Design review of a minibinder against the tail terminator

The target was the tail terminator, or possibly one domain of it: MFNSTAPFDLKLVIDQLKPLMPEHIKHIGSTAEYRSITHLSLAGLPTPAVYVVPNHEVGHQDGIATRQMMTVTFSVVVIVHSYQYSPDNPQLAISNPVIGKIRETLMGWVPPIKGARETHFVRGDVLDYSNSYLAWMETYKTSMLIGKTR

The starting binder was: DAEIERIAEEVERIKRLGEERVPAAAERKKAAGEKPPEEEIEKLYELIEQLFDVLEKLAAVDSQDEERVTDLIVEAHKLIFAANRMLEKINQ

Structure prediction before any mutation:
């Protein structure tokens, strides 16, 4: 039995990360909000701020055209102001533990989709870094069954 | 791929904003008796060119090469951040 042909719903990732609020994450934003912040000053953004962003999906041939495994890659962008955790030494803010908390939350997580597999950490990347903030991208992958008609 | 389409849309938006802001900045600077921000403008055009290069590579990449696809998408995000910073500087 197969669930859907729809793309992976990133709200599932957002919901999995919500328990880290408000202790570790101050704001979780939409993909559309992420696109907006790349145009604007980050001053005043409550941080750590987190945005869940799609990466890509790959279908795998398995011999039945109406059913297949799909690998999903998604990203989690983290914005941290340098003064949030170490106001007297801004350079220590780049060691903010929120990235580790996100990894702890997502590694091994099975999305609530029938036939989904454990989520794996893929890589972390610096997107941007200044005296006042770090923009960091975490990338993860999972897989699940997709199909039509039952 | 939805993220590749989003990246392409953002690159087009950056290009349109550059086409609008570069002449506007030149007019503002001329009215103030100042030089245009030539270094920022040149950097912006370099970043836009690099973004179109990334899109071309994404169009040609084997989607089964997941590491390469991820590398290109991350590079696009880095370039988008840099291009938007240049757009802000030009707008000032």
């Amino acid at each position: 039995m197969f669930n859907s042909t729809a793309p992976f719903d990133l709200k599932l990732v957002i919901d999995q990360l919500k328990p880290l609020m408000p202790e570790h994450i101050k704001h979780i934003g939409s993909t559309a909000e992420y696109r907006s912040i790349t145009h604007l000053s980050l001053a005043g953004l409550p941080t750590p701020a987190v945005y869940v962003v799609p990466n890509h999906e790959v279908g795998h041939q398995d011999g039945i055209a109406t059913r297949q495994m799909m690998t999903v890659t998604f990203s989690v962008v983290v914005i941290v102001h340098s003064y949030q955790y170490s106001p007297d030494n801004p350079q220590l803010a780049i060691s903010n533990p929120v990235i580790g908390k996100i990894r702890e939350t997502l590694m091994g997580w099975v999305p609530p989709i029938k036939g989904a597999r454990e989520t794996h950490f893929v890589r972390g990347d610096v997107l941007d870094y200044s005296n006042s903030y770090l923009a960091w991208m975490e990338t993860y992958k999972t897989s699940m069954l997709i199909g039509k008609t039952r | 791929d939805a993220e590749i389409e989003r990246i392409a849309e953002e690159v087009e938006r950056i290009k349109r904003l550059g086409e609008e802001r570069v002449p506007a900045a030149a007019e503002r600077k001329k009215a103030a008796g100042e030089k245009p921000p030539e270094e920022e403008i040149e950097k912006l055009y370099e970043l836009i060119e690099q973004l179109f290069d990334v899109l071309e590579k994404l169009a040609a990449v084997d989607s089964q090469d997941e590491e390469r696809v991820t590398d290109l998408i991350v590079e696009a995000h880095k370039l988008i951040f840099a291009a938007n910073r240049m757009l802000e500087k030009i707008n000032q």

All structures and effects on binding described here are a model's plausible estimates, and none was measured.

Variant 1 changed aspartate 62 to asparagine, glutamate 66 to serine and lysine 78 to arginine. The set was predicted to be helpful and became the running best. In the binder's third helix, Ser66 gave up a salt bridge to the target's Lys141 and hydrogen bonded to its His56 instead. Arg78 kept lysine's contact with the target's Leu127, while its broader charged tip reached Asp125 and the Val126 backbone. Loop position 62 had no lasting contact either way. The new polar bonds may explain the gain, but the changes were not separated.

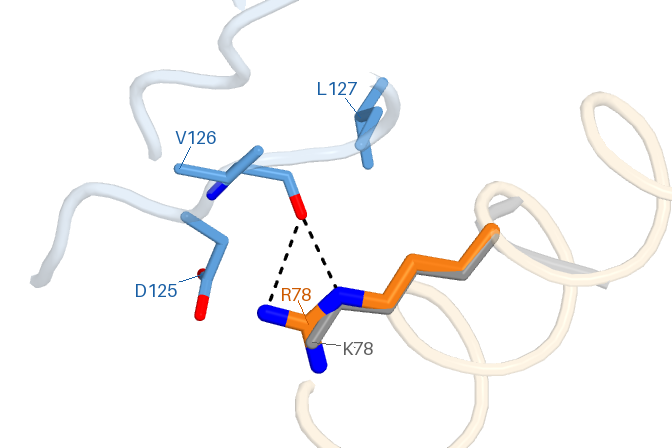
Lysine 78 to arginine near the target's Asp125, Val126 and Leu127, with the old side chain gray, the new one orange and target residues blue. Only one of the repeated predictions is pictured each time, with dashes for its possible hydrogen bonds; the text follows the consensus of the predictions, so the two can differ.

Variant 2 combined glutamine 64 to threonine, threonine 70 to asparagine and arginine 85 to histidine, and was predicted to be harmful. Asn70 gained a hydrogen bond to the target's Asn55. However, the shorter Thr64 traded a bond to the target's Gly59 backbone for contact with Val58, and His85 lay against the target's His39, without arginine's bonds to Asp128 and Tyr133. The losses presumably outweighed the gain.

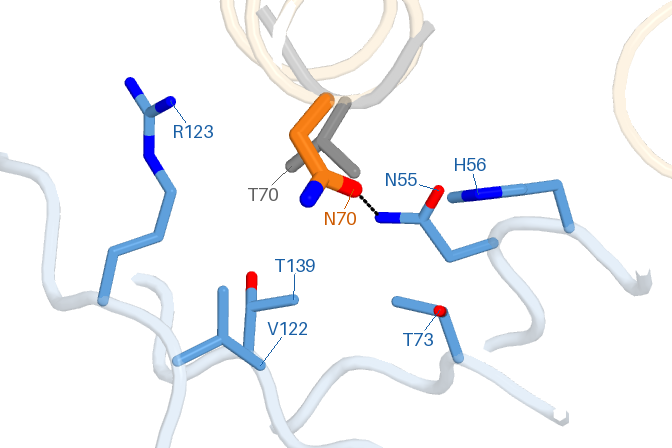
Threonine 70 to asparagine, with target residues including Asn55, His56 and Arg123.

Variant 3 took arginine 78 to leucine and phenylalanine 81 to alanine. The prediction was that this would be very harmful, and the binder could no longer be placed reliably. Arg78's polar bonds were given up along with the ring that had covered the target's Tyr34, Leu127, Asp128 and Ala135. Stripping neighboring turns of the third helix probably removed too much of its grip.

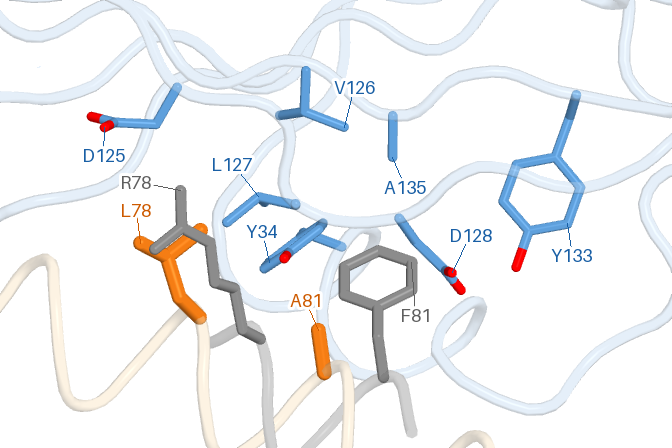
Phenylalanine 81 to alanine and arginine 78 to leucine, near the target's Tyr34, Asp125, Leu127 and Ala135.

In variant 4, glutamate 3 to aspartate, arginine 85 to methionine and glutamate 88 to phenylalanine were together predicted to be harmful. Asp3, in the first helix, added hydrogen bonds to the target's backbone at Asn55 and His56. Neutral Met85 only grazed the target's Asp128, and Phe88 rested on its Ser41, losing glutamate's bond to the His39 backbone. This end of the third helix seemed to prefer polar side chains.

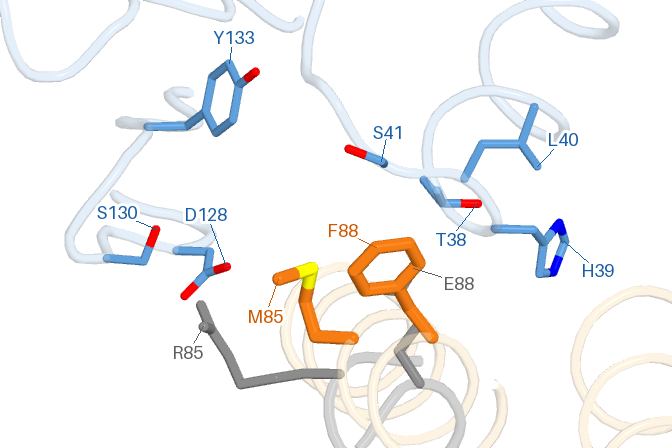
Arginine 85 to methionine and glutamate 88 to phenylalanine, near the target's His39, Ser41 and Asp128.

Variant 5 carried glutamate 3 to isoleucine, phenylalanine 81 to tyrosine and arginine 85 to glutamine, a combination predicted to be harmful. Ile3 kept the old contacts with the target's Pro54 and Asn55, and Tyr81 added a hydrogen bond to its Tyr34. Gln85 had no charge to pair with the target's Asp128, a plausible but unisolated cause.

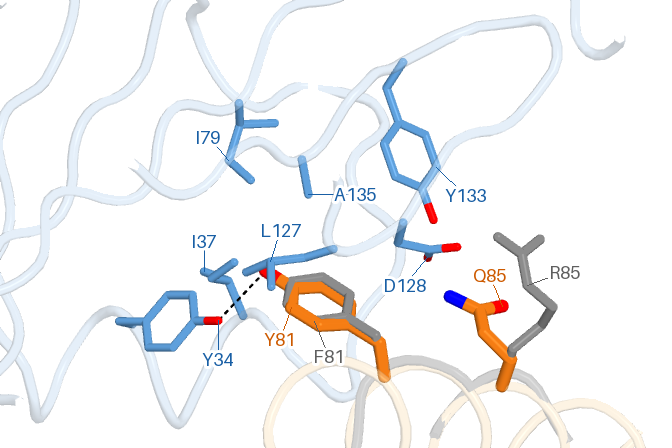
Phenylalanine 81 to tyrosine and arginine 85 to glutamine, near the target's Tyr34, Asp128 and Tyr133.

Variant 6 paired arginine 6 to lysine with tyrosine 45 to arginine. Predicted to be helpful, it became the running best. Arg6 had brushed the target's like-charged Arg35, whereas Lys6 stood clear, and Arg45 came just within reach of the target's His39. The larger difference lay elsewhere in the binder's second helix: Glu49 now paired with the target's Arg35, and Phe52 settled against Tyr34 and Arg35. Engaging this helix apparently outweighed losing the salt bridges made by the binder's Glu9 and Arg78.

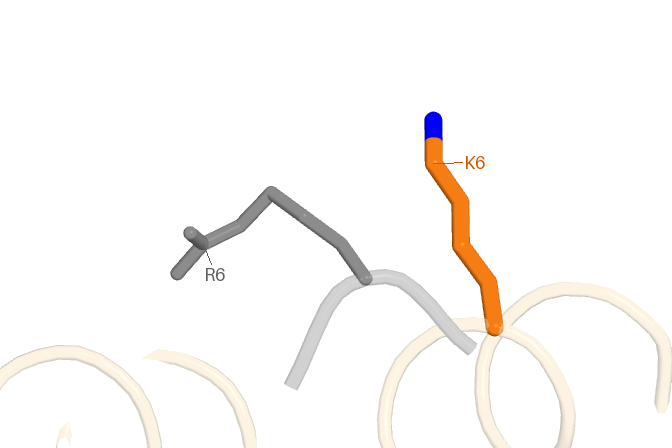
Arginine 6 to lysine, with the old binder overlaid on the new pose and no target residue near enough to draw.

Variant 7, valine 74 to isoleucine, was predicted to be harmless but no improvement, and was not kept. The extra carbon extended contact from the target's Asp125 to its Arg123, while the binder's Thr70 lost touch with Arg123, perhaps an even exchange.

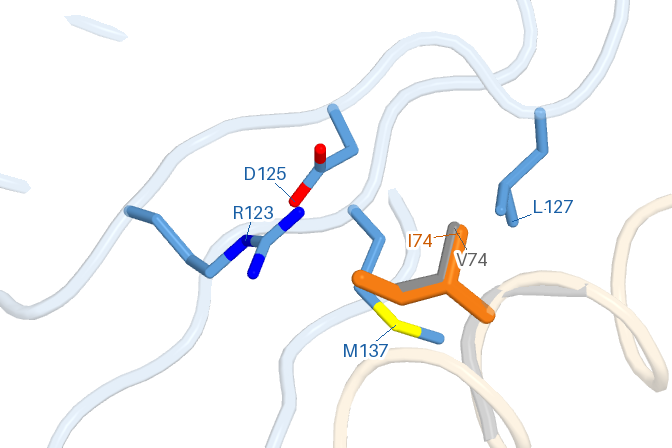
Valine 74 to isoleucine, near the target's Arg123, Asp125, Leu127 and Met137.

Variant 8 changed arginine 21 to valine. This was predicted to be helpful, making it the running best. Neither side chain at this first-helix position held a contact with the target, so the local contacts do not explain the result. The effect may have been indirect, since the binder's Glu49, Phe81 and Asn84 gained contacts with the target's His39, Leu42 and Thr38 backbone, respectively.

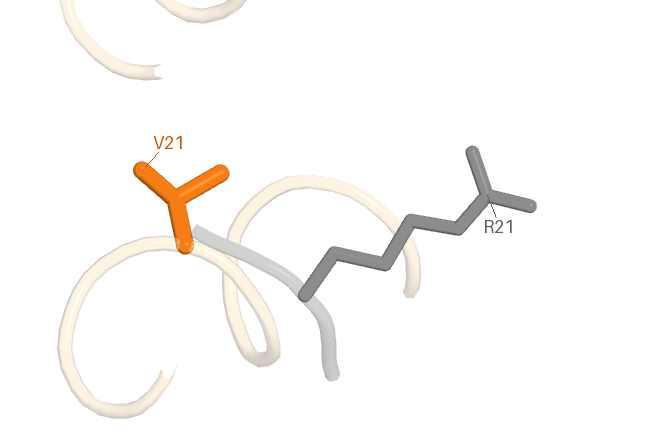
Arginine 21 to valine, with no target residue near enough to draw.

Variant 9 changed histidine 77 to phenylalanine, which was predicted to be very harmful. Both rings touched the target's Tyr34, Leu127 and Met137, but phenylalanine has no ring nitrogen to hydrogen bond with Tyr34. The binder moved, and its Arg45 and Ile48 came away from the target's Thr38 and His39. The histidine's shape and polarity probably helped set the orientation.

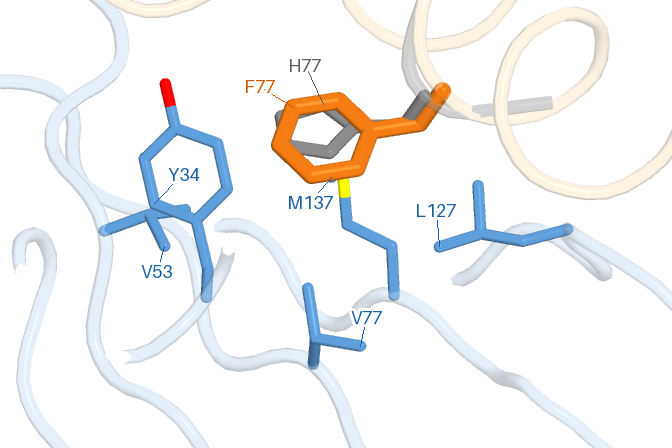
Histidine 77 to phenylalanine, near the target's Tyr34, Leu127 and Met137.

Variant 10 joined aspartate 71 to tyrosine with arginine 85 to isoleucine, and the outlook was again for a very harmful effect. Salt bridges to the target's Arg123 and Asp128 gave way to glancing contacts, and the binder's second helix slipped from Thr38 and His39. These charge pairs may have pinned the third helix at well-separated points.

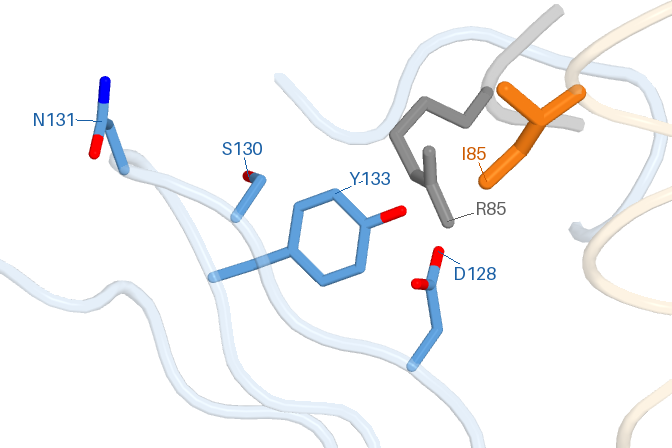
Arginine 85 to isoleucine, near the target's Asp128, Ser130 and Tyr133.

For variant 11, phenylalanine 52 to leucine was predicted to be very harmful. The ring had spanned the target's Tyr34, Arg35 and Thr38, but leucine held no contact and the binder was repositioned. A broad aromatic face seemed necessary to seat the second helix on this target helix.

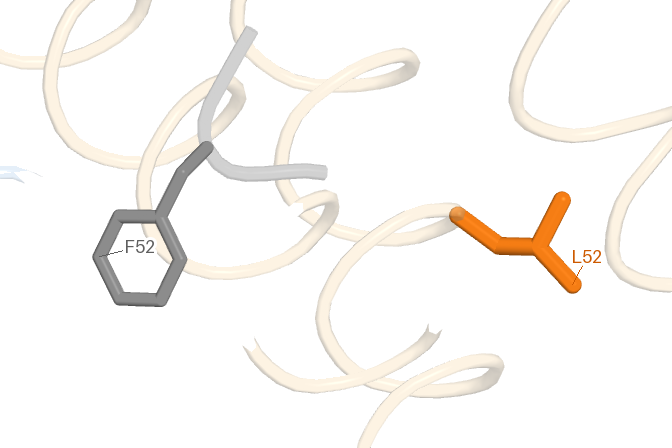
Phenylalanine 52 to leucine, with the old binder overlaid on the new pose and no target residue near enough to draw.

Variant 12 made isoleucine 73 to valine and phenylalanine 81 to leucine. The pair was predicted to be harmless, with no gain, and the running best stood. Val73 still met the target's Asn55. Leu81 retained the target's Leu127 and Asp128 but lost the ring's wider reach, including Tyr34, Leu42 and Ala135. The binder's His77 also lost its hydrogen bond to Tyr34, so that bond alone cannot explain variant 9. The contacts do not show why so much loss was tolerated.

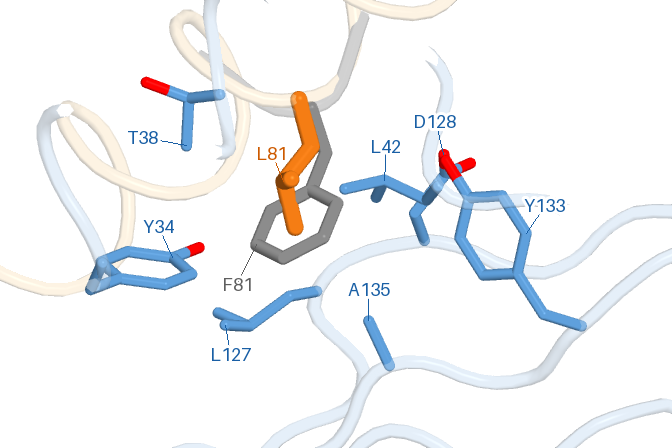
Phenylalanine 81 to leucine, near the target's Tyr34, Leu42, Leu127 and Asp128.

Variant 13, glutamate 49 to proline, was predicted to be harmful. Glutamate had bonded to both Arg35 and His39 of the target, whereas proline only skimmed His39. The binder's Asp53 also lost its salt bridge to Arg35. Besides removing the charge, proline may have distorted the second helix.

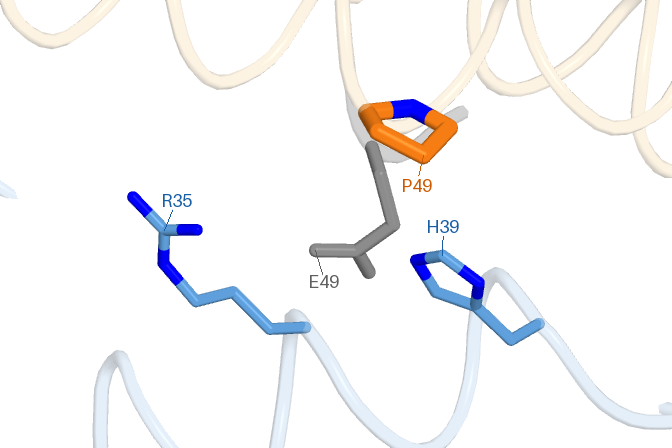
Glutamate 49 to proline, near the target's Arg35 and His39.

Variant 14 changed isoleucine 73 to asparagine, a step predicted to be very harmful. Contact with the target's Asn55 survived, yet the binder shifted and lost its second-helix contacts with Thr38 and His39. Since valine had been tolerated, the position probably needed nonpolar character, possibly to support the binder's own fold.

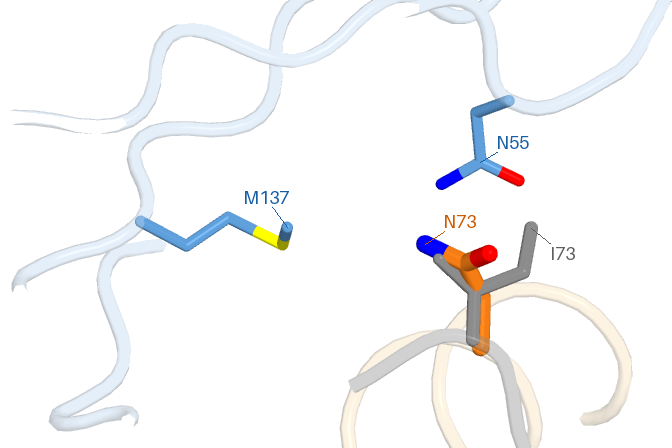
Isoleucine 73 to asparagine, near the target's Asn55 and Met137.

In variant 15, asparagine 62 to glutamate came with phenylalanine in place of glutamate 88. Together they were predicted to be very harmful. Glu62 lost a faint contact with the target's Val58 and Gly59. Phe88 exchanged a hydrogen bond to the target's Ser41 for contact with His39 and Leu40, where its bulk may have helped displace the binder's Arg45 and Ile48.

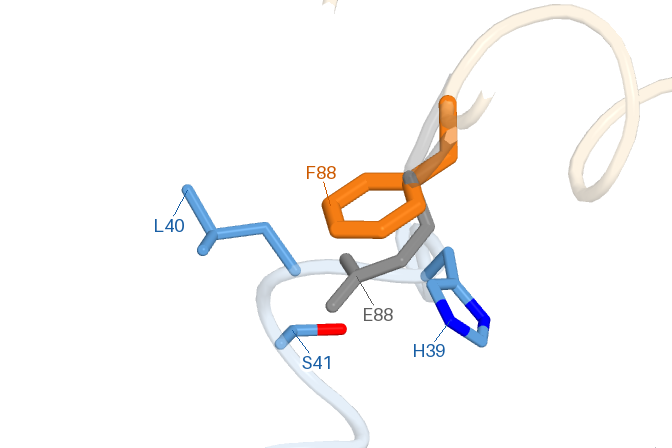
Glutamate 88 to phenylalanine, near the target's His39, Leu40 and Ser41.

Variant 16 returned serine 66 to glutamate. The reversal was predicted to be very harmful. It restored the salt bridge to the target's Lys141 but lost the hydrogen bond to His56, and the binder moved out of its seating. This isolated the value of Ser66 in the running best, and suggested that a short polar side chain fitted this orientation better than a long charged one.

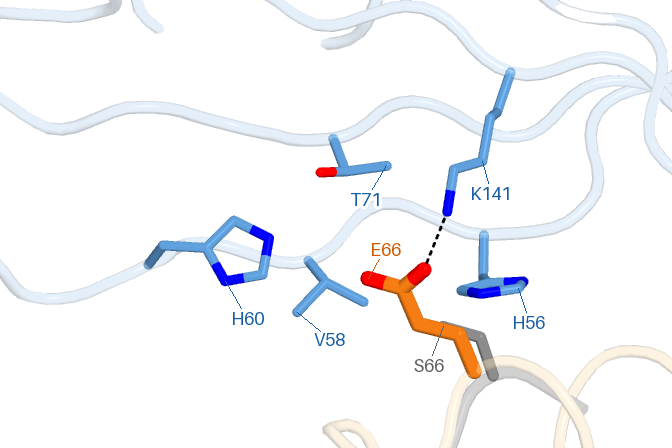
Serine 66 to glutamate, near the target's His56, Val58 and Lys141.

Variant 17 changed aspartate 53 to glutamine and arginine 85 to serine, with a predicted effect that was very harmful. The neutral replacements broke salt bridges to the target's Arg35 and Asp128, respectively, and the binder shifted. Either loss could have been responsible.

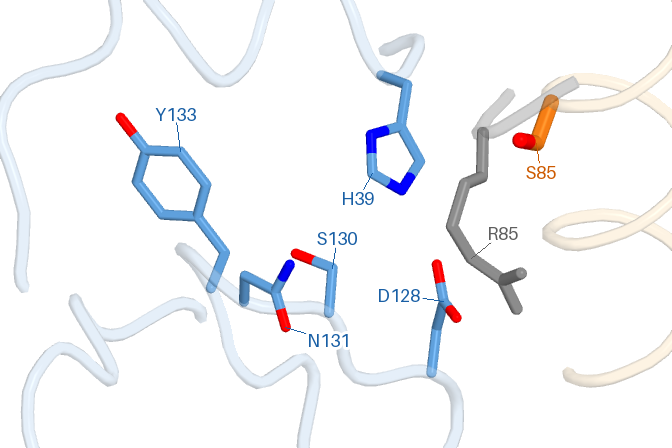
Arginine 85 to serine, near the target's His39, Asp128 and Tyr133.

Variant 18, isoleucine 48 to threonine, was predicted to be very harmful. Isoleucine had lain against the target's Thr38 and His39, but the smaller, more polar threonine kept neither contact. The binder moved and its Glu49 lost its bonds to the target's Arg35 and His39, suggesting that nonpolar packing held those polar partners in register.

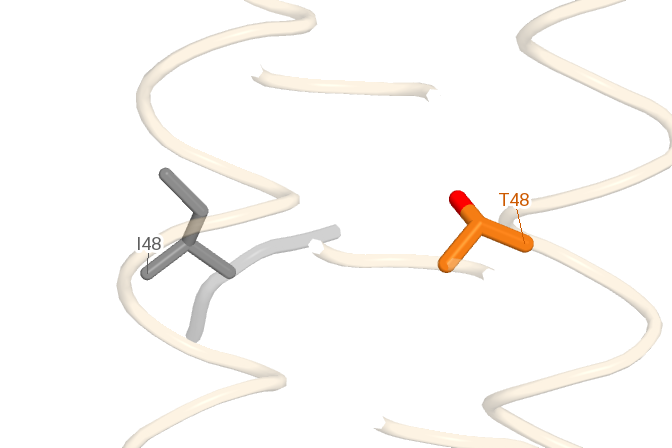
Isoleucine 48 to threonine, with the old binder overlaid on the new pose and no target residue near enough to draw.

The best design overall was variant 8, which carried Lys6, Val21, Arg45, Asn62, Ser66 and Arg78. It was predicted to be a large improvement on the start, with a confidently modelled interface. Its sequence was: DAEIEKIAEEVERIKRLGEEVVPAAAERKKAAGEKPPEEEIEKLRELIEQLFDVLEKLAAVNSQDSERVTDLIVEAHRLIFAANRMLEKINQ

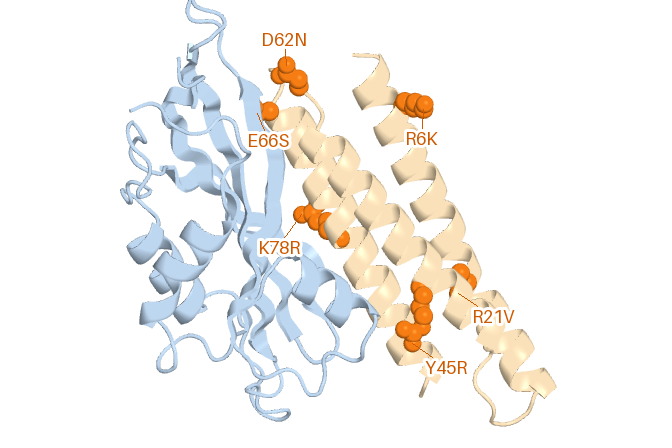
The final complex, with the target pale blue, the binder pale orange and side chains that differ from the start as orange spheres.

The predictions favored a binder that engaged the target with both its second and third helices. On the second, they favored nonpolar bulk at 48, an aromatic ring at 52, and acidic side chains at 49 and probably 53, facing the target's Tyr34, Arg35, Thr38 and His39. On the third, they favored serine at 66 for the target's His56, a nonpolar side chain at 73, and histidine at 77 beside its Tyr34. Phenylalanine or leucine served at 81, against the target's Leu127. Asp71, Arg78, Arg85 and Glu88 also looked worth keeping, although none was tested alone; every variant that replaced Arg85 was predicted to be worse.

The predictions argued against shrinking 48 or 52, proline at 49, glutamate at 66, asparagine at 73, phenylalanine at 77, and removing the charge at 78 together with the ring at 81. Most of the large setbacks pulled the binder's second helix off the target's Thr38 and His39, even when the change lay far away, so a new local contact appeared worthwhile only if that seating survived.